The starting design is a nanobody of 114 residues, modelled against ADP-ribosylation factor GTPase-activating protein 1. All structures and outcomes here are computed predictions, so experiments could show something different.

Target sequence: MASPRTRRVLKEVRTQDENNTCFECGAFNPQWVSVTYGIWICLECSGKHRGLGVHLSFVRSVTMDKWKDIELEKMKAGGNGKFRLFLELQEDYDPNWTLQDKYNSRAAALFRDKGARPEGEGTHPERDASPPQGTPSGT

Starting design: QVQLQESGGGLVQAGGSLRLSCAASGSSISNLPVGWYRQAPGKQREFVAISQGGEISYAGSVKGRFTISRDNAKNTVYLQMNSLEPEDTAVYYCNVDYDEEDYWGQGTQVTVSA

Here is the predicted structure of the unmutated complex.
């Protein structure tokens, strides 16, 4: 069971950054996430994401009681709007990607690499190829 | 640990039906998300159906024709496939998420002839 603070944080994050609709299909009130990208997804899309494999997308139920602190931080650092904008700005972006092609793309891999750094506290994703300065947000 | 074994595949004419089974051993899957996936030669694996906590969802291409169900007493998940089309030809896999790992069966071949 997520702690009271964890539940409070997830409730807050859910109201931000287009997280109240499924990242993939727009269905209202998603109850699942991919921690890998900090995105919120519906049940059907969560099934599709599981089919990609955990190395490409790590799916969690919002009600899951195995939330680790790092997973919570990834949800705060990501977001539906943030990831959508990041993808749209990448050189290889294709609005007609299949799900498999999207998550195997260079764009998705770049986003995962940034998310693999626990202190990637910057609240503004970088849009260029330069390495982002992983500056912690105003501690 | 959980082990999954699919069965029930075979050759069937278009318009026909098959029922696939996914029998689990090692652990109960009654409380776990269980899904069906399929992969045709030369194509990427695609989602077919998922059952989680009493909720069910299907891929648009199979909705209305396929039905996922569970028999918790047998620790088994089923996929009833009706009105089969040649495009449904694939190896079908079941998947369960257990203890932060994905477990897959070995697959069962479904071939739908015109």
């Amino acid at each position: 069971m997520a702690s009271p603070r964890t539940r409070r944080v997830l409730k807050e994050v859910r109201t931000q950054d287009e997280n109240n609709t499924c990242f993939e299909c727009g269905a209202f009130n998603p109850q699942w996430v991919s921690v890998t990208y900090g995105i919120w997804i519906c049940l059907e899309c969560s099934g599709k994401h599981r089919g990609l494999g955990v190395h490409l997308s790590f799916v969690r139920s919002v009600t899951m009681d195995k939330w680790k602190d790092i997973e919570l931080e990834k949800m705060k650092a990501g977001g539906n709007g943030k990831f959508r904008l990041f993808l749209e700005l990448q050189e290889d972006y294709d609005p007609n990607w299949t799900l498999q092609d999207k998550y195997n793309s260079r764009a998705a891999a770049l986003f995962r690499d940034k998310g693999a750094r626990p202190e990637g506290e910057g609240t503004h994703p970088e849009r260029d190829a330069s390495p982002p300065q992983g500056t912690p947000s105003g501690t | 640990q959980v082990q999954l074994q699919e069965s029930g595949g075979g050759l069937v004419q278009a318009g026909g039906s098959l029922r696939l089974s996914c029998a689990a051993s090692g652990s109960s899957i009654s409380n776990l998300p269980v899904g069906w996936y399929r992969q045709a030669p030369g194509k990427q694996r695609e989602f077919v159906a998922i059952s989680q906590g009493g909720e069910i969802s299907y891929a648009g291409s199979v909705k209305g024709r396929f039905t996922i169900s569970r028999d918790n007493a047998k620790n088994t998940v089923y996929l009833q496939m009706n009105s089969l089309e040649p495009e449904d030809t694939a190896v079908y896999y079941c998947n369960v998420d257990y203890d932060e790992e994905d477990y897959w069966g070995q697959g069962t071949q479904v071939t739908v002839s015109a």

Numbering runs sequentially along each chain and follows no antibody scheme. The binder's framework lies along a target helix, with Tyr37 against target Gly47 and Gly51, and Phe47 against target Glu44, Gly47 and Lys48. In CDR2, Ile50 and Ser57 meet target Leu43, while Gln52 shares target Trp32 with Pro33 of CDR1. In CDR3, Asp97 forms a salt bridge with target Arg50, and Glu100 pairs with target Arg60 and Lys68 while sitting near the target's acidic Glu71.

## Step 1: I50L+Q52E

I50L+Q52E is predicted to bind worse than the start. Binder Ile50 originally rests on target Leu43, and binder Gln52 on target Trp32. The edits move a side-chain branch and add a negative charge beside these nonpolar residues. The variant cannot be placed reliably, so there are no new contacts to explain the loss, and the start remains the running best.

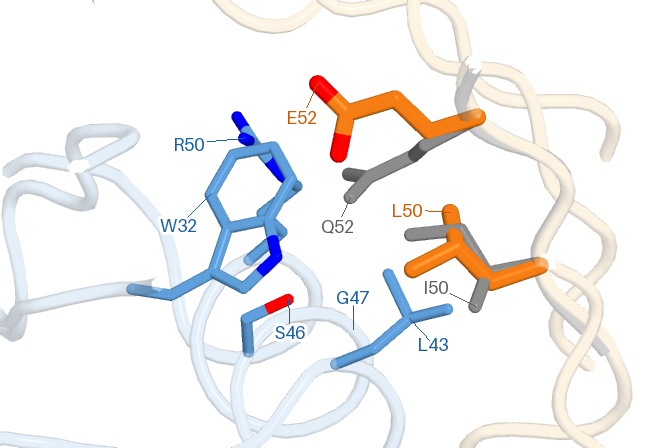
I50L+Q52E laid onto the earlier pose near target Trp32, Leu43 and Arg50, with old side chains gray, new ones orange and target residues blue. Each close-up shows one of several predicted models, with close polar atoms joined by dashes; the text counts only contacts that most of the models share.

## Step 2: Q52R

Q52R comes out behind in the prediction. A long, positive side chain replaces the neutral glutamine beside target Trp32, and again the pose is uncertain. Charge of either sign may suit this site poorly, though only arginine has been tried alone. The edit is dropped.

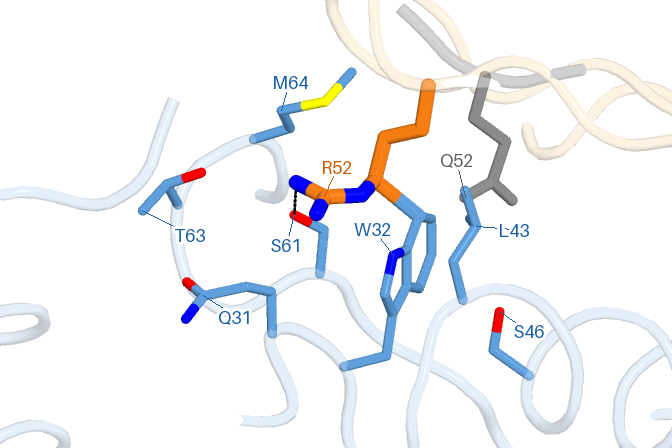
Q52R with target Trp32, Leu43, Ser61 and Met64.

## Step 3: Q52Y+G53A+I56T

Q52Y+G53A+I56T gives a predicted gain and becomes the running best. Binder Tyr52 keeps the contact with target Trp32, now offering an aromatic ring to the indole. Binder position 53 has no stable contact before or after, and position 56 still only grazes target Leu43. The broader ring is a plausible source of the gain, but this step does not separate the three edits.

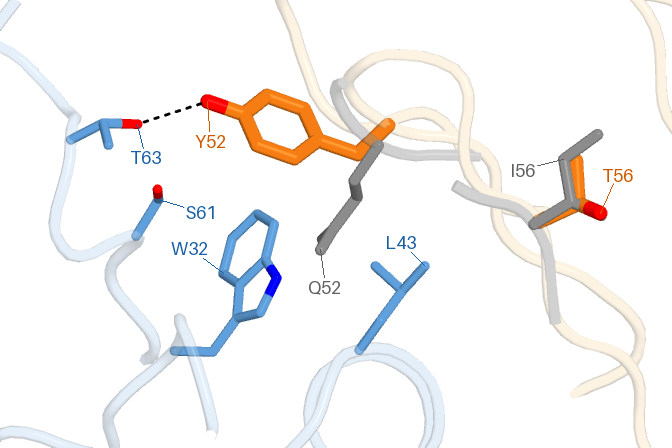
Q52Y and I56T near target Trp32, Leu43, Ser61 and Thr63, with the old binder laid onto the new pose.

## Step 4: E100R+D102Q

E100R+D102Q is predicted to strengthen binding greatly, and both edits carry forward. Binder Arg100 gives up the salt bridges to target Arg60 and Lys68, which become like-charged neighbours. In exchange, it pairs with target Glu71, hydrogen-bonds to the backbone of target Lys66 and lies along target Phe58 and Lys68.

Where binder Asp102 only skims target Arg50, Gln102 hydrogen-bonds to that residue's backbone and rests against target Val54. The pose shifts, and binder Phe47 leaves target Glu44. The new contacts appear to outweigh the lost ones, although each edit's share is unknown.

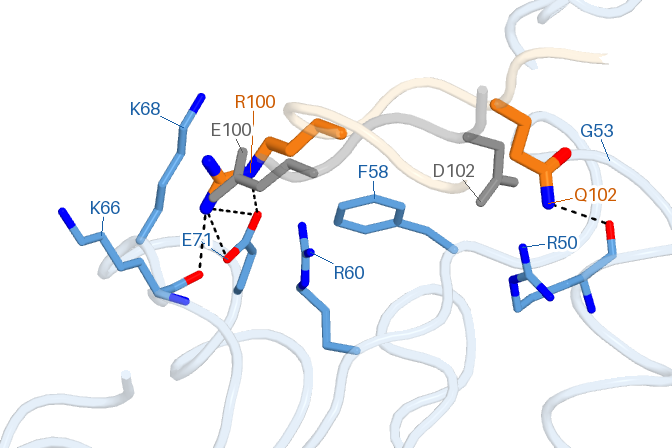
E100R+D102Q with target Arg50, Phe58, Arg60, Lys66, Lys68 and Glu71.

## Step 5: P33D

With P33D, predicted affinity is lower, so proline stays. Binder Asp33 retains the contact with target Trp32 and adds a salt bridge to target Arg50, so the contacts alone do not explain the loss. Perhaps stripping water from a carboxylate costs more than the pairing returns, or the loop needs proline's rigidity.

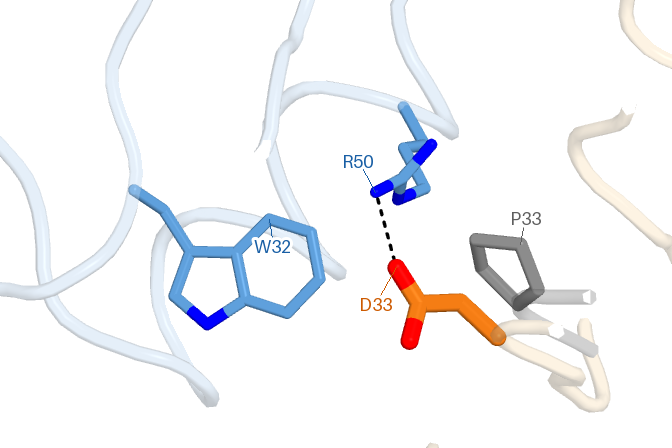
P33D with target Trp32 and Arg50.

## Step 6: P33R+Y103I

P33R+Y103I brings a large predicted loss and is discarded. Binder Arg33 still meets target Trp32 but also puts its positive charge against target Arg50, and the pose moves. Binder position 103 makes no lasting target contact as either residue. Repulsion is a reasonable suspect, though losing the proline or altering CDR3 could also contribute.

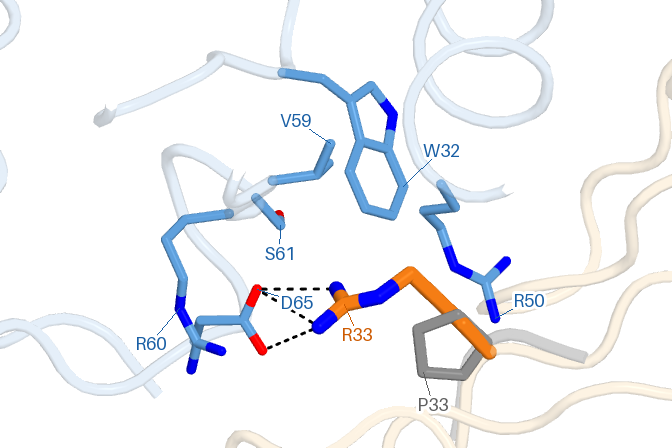
P33R with target Trp32, Arg50, Arg60 and Asp65.

## Step 7: Y52F+Y58D

Y52F+Y58D leaves predicted affinity about level, and the running best stands. Binder Phe52 covers target Trp32 and Met64 as tyrosine does, while binder position 58 stays at the fringe of target Glu44. The pose shifts, and binder Ser57 loses target Leu43. The tie suggests that the ring at position 52 matters more than its hydroxyl, unless the two edits offset each other.

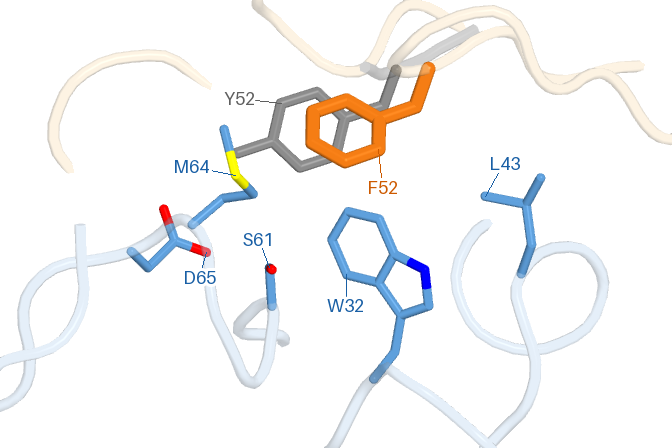
Y52F with target Trp32, Leu43, Ser61 and Met64.

## Step 8: Y52G+S57N

Y52G+S57N is predicted to bind far worse and is set aside. Without a side chain, binder Gly52 loses target Met64 and only brushes target Trp32 and Leu43. Binder Asn57 keeps serine's contacts with target Leu43 and Glu44. The binder settles differently, and new contacts through its Phe47, Ile50 and Asn95 do not compensate. The missing ring is the likeliest cause, although asparagine's added bulk may play a part.

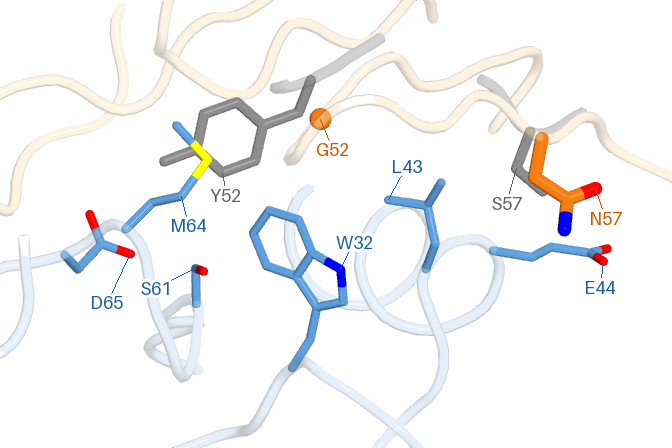
Y52G+S57N with target Trp32, Leu43, Glu44 and Met64.

## Step 9: S57A

S57A comes out ahead in the prediction and joins the running best. Binder Ala57 touches the same target residues as serine, Leu43 and Glu44, while a shift in pose brings binder Tyr52 against target Ser61. As a lone edit, it earns the credit. A methyl group probably suits the leucine surface better than a hydroxyl that must shed water to sit there.

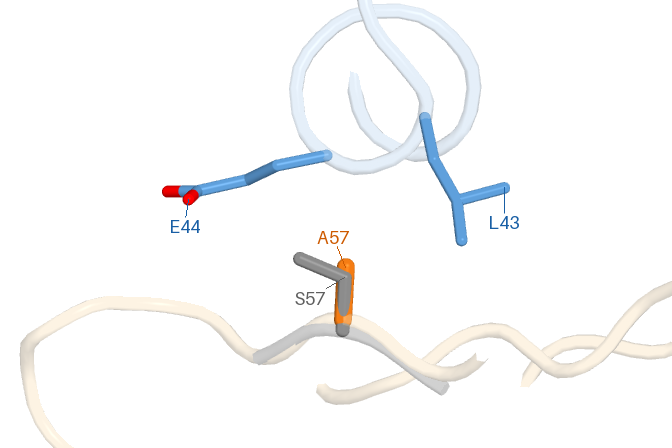
S57A with target Leu43 and Glu44.

## Step 10: V96Y

V96Y makes little difference to predicted binding and is not kept. Binder position 96 has only glancing contact with target Arg50, whether it holds valine or tyrosine. The larger ring apparently finds no additional target surface to cover.

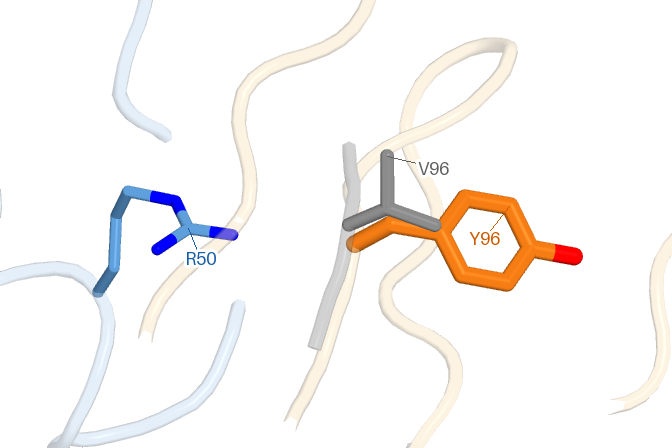
V96Y with target Arg50.

## Step 11: T56A+Y58R

For T56A+Y58R, predicted affinity is essentially unchanged, and neither edit is adopted. Binder positions 56 and 58 remain at the margins of target Leu43 and Glu44, respectively. Arg58 forms no salt bridge with that glutamate, and the one made by binder Lys63 disappears. Both edited positions seem tolerant, and the lysine pairing may contribute little.

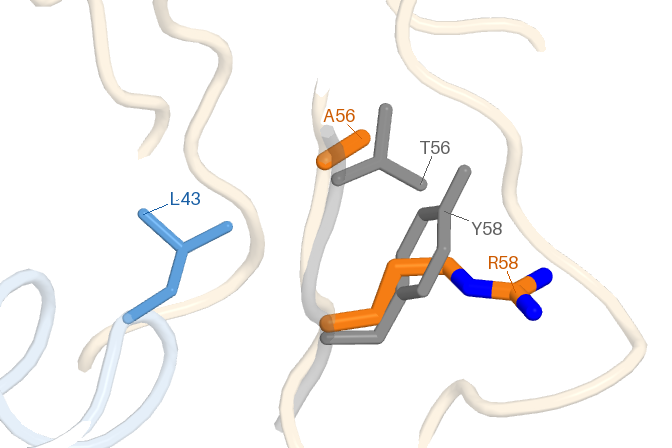
T56A+Y58R with target Leu43.

## Step 12: P33F+A57P+V96L

P33F+A57P+V96L falls far behind the running best in the prediction. Binder Phe33 keeps target Trp32 but trades target Met64 for Leu43 and Arg50. Binder Pro57 retains alanine's partners, and Leu96 has no consistent target contact.

As the pose shifts, target Arg50 gains contact with binder Gln102 but loses its hydrogen bond to binder Tyr37 and its contact with binder Ile50. The bulky ring may disturb this arrangement, or proline may strain the CDR2 backbone. All three edits are dropped.

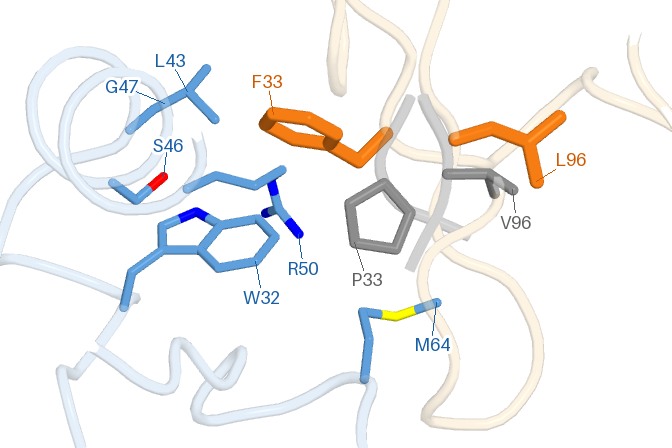
P33F and V96L with target Trp32, Leu43, Arg50 and Met64.

## Step 13: P33S+I50L+E55A

P33S+I50L+E55A is predicted to weaken binding, so the running best holds. Binder Ser33 hydrogen-bonds to target Arg50 but gives up proline's contacts with target Trp32 and Met64. Binder Leu50 keeps target Leu43 while losing target Gly47 and Arg50, and binder position 55 stays peripheral.

Elsewhere, binder Tyr37 loses its bond to target Arg50, and binder Tyr52 leaves target Ser61. New hydrogen bonds form to target Asp65 and the Val54 backbone, but they seem a poor exchange for the lost close fit.

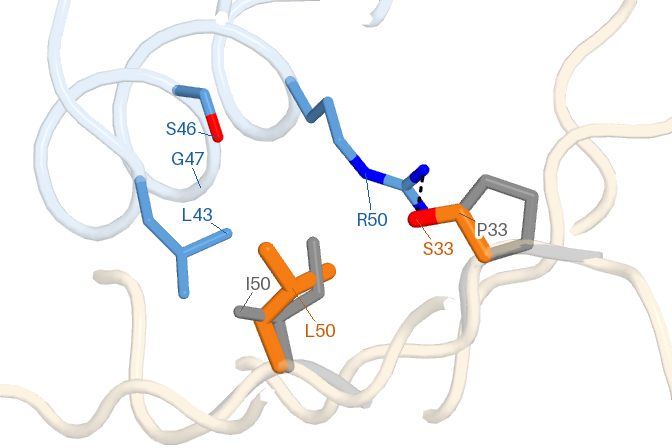
I50L and P33S near target Leu43, Gly47 and Arg50, with the old binder laid onto the new pose.

## Step 14: Y52Q+N95L+Q102K

Predicted affinity is much lower with Y52Q+N95L+Q102K, which goes no further. Binder Gln52 still reaches target Trp32 and Met64, even hydrogen-bonding to the tryptophan, but loses target Ser61 and Thr63. Binder Leu95 replaces a hydrogen bond to target Arg50 with simple contact, and binder Lys102 replaces the bond to its backbone with a nearby like charge.

Binder Tyr37 also loses its bond to that arginine, and binder Pro33 leaves target Trp32 and Met64. Both the missing ring and the loss of polar partners for Arg50 could account for the drop.

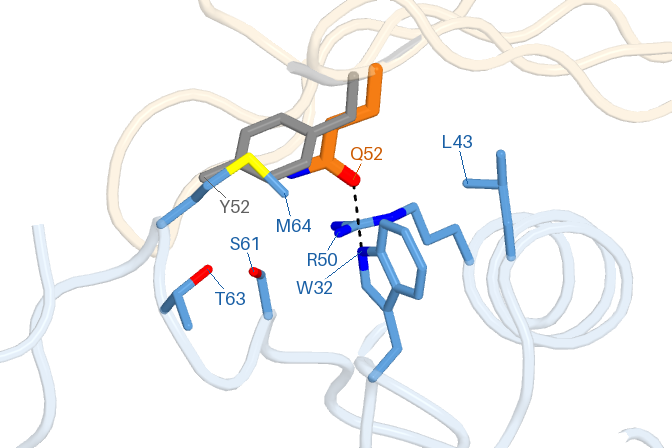
Y52Q with target Trp32, Ser61, Thr63 and Met64.

## Step 15: G35W

G35W yields a predicted loss, and glycine is retained. Binder Gly35 hardly reaches target Arg50, whereas tryptophan presses against both it and target Trp32. Some contacts appear elsewhere, but the arginine loses its hydrogen bond to binder Tyr37 and its packing with binder Ile50 and Asp97. The indole probably takes up room that the arginine needs.

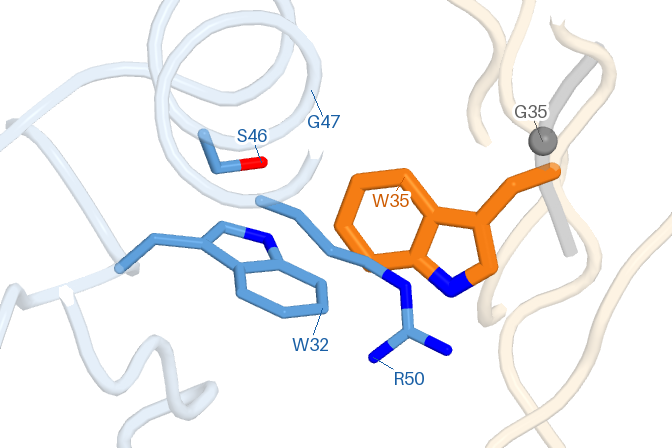
G35W with target Trp32, Ser46, Gly47 and Arg50.

## Step 16: G35P+A57G

G35P+A57G is predicted to weaken binding sharply, and neither edit is kept. Binder Pro35 makes no persistent target contact, yet target Arg50 again loses its links to binder Tyr37 and Ile50. Binder Gly57 loses target Leu43 and scarcely meets target Glu44, whose salt bridge to binder Lys63 also goes. Proline may distort the backbone while glycine removes a useful methyl group, but their effects cannot be separated.

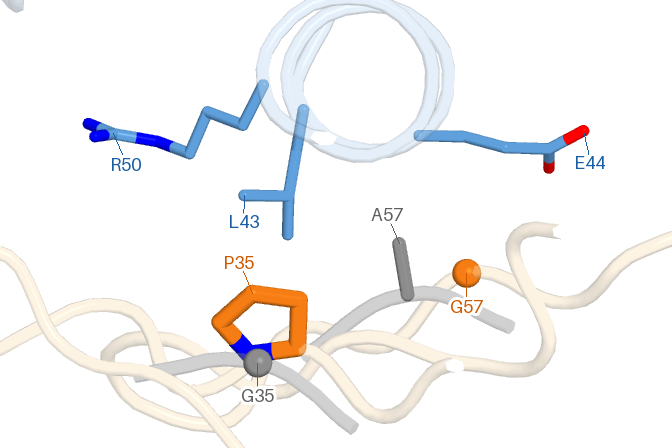
G35P+A57G with target Leu43, Glu44 and Arg50.

## The overall best

The design from step 9 is the overall best, carrying Q52Y+G53A+I56T+S57A+E100R+D102Q. It is predicted to bind far better than the start, and its interface is modelled with confidence.

Final design: QVQLQESGGGLVQAGGSLRLSCAASGSSISNLPVGWYRQAPGKQREFVAISYAGETAYAGSVKGRFTISRDNAKNTVYLQMNSLEPEDTAVYYCNVDYDREQYWGQGTQVTVSA

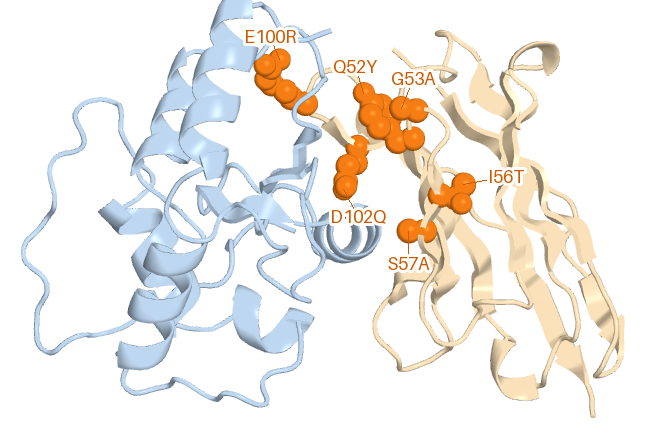
The final complex, with the target pale blue, the binder pale orange and side chains that differ from the start as orange spheres.

## What the target wants

Around target Trp32, Met64 and Leu43, the predictions favor a close, mostly nonpolar fit. That means an aromatic ring at binder position 52, proline at 33, isoleucine at 50 and alanine at 57, the only gain traced to a single edit. Binder positions 56, 58 and 96 appear more permissive.

At target Arg50, they favor room and polar partners. Binder Gly35 leaves space, Asp97 supplies the opposite charge, and Tyr37 and Asn95 offer hydrogen bonds. Binder Gln102 and Arg100 are favored as a pair, bonding to the target backbone, with the arginine also reaching target Glu71.

The designs that fare worse in the predictions put charge at binder position 52 or remove its ring, replace Pro33, fill position 35, or bring positive charge beside target Arg50. An added salt bridge or hydrogen bond is no assurance of a predicted gain, especially when it displaces an existing close fit.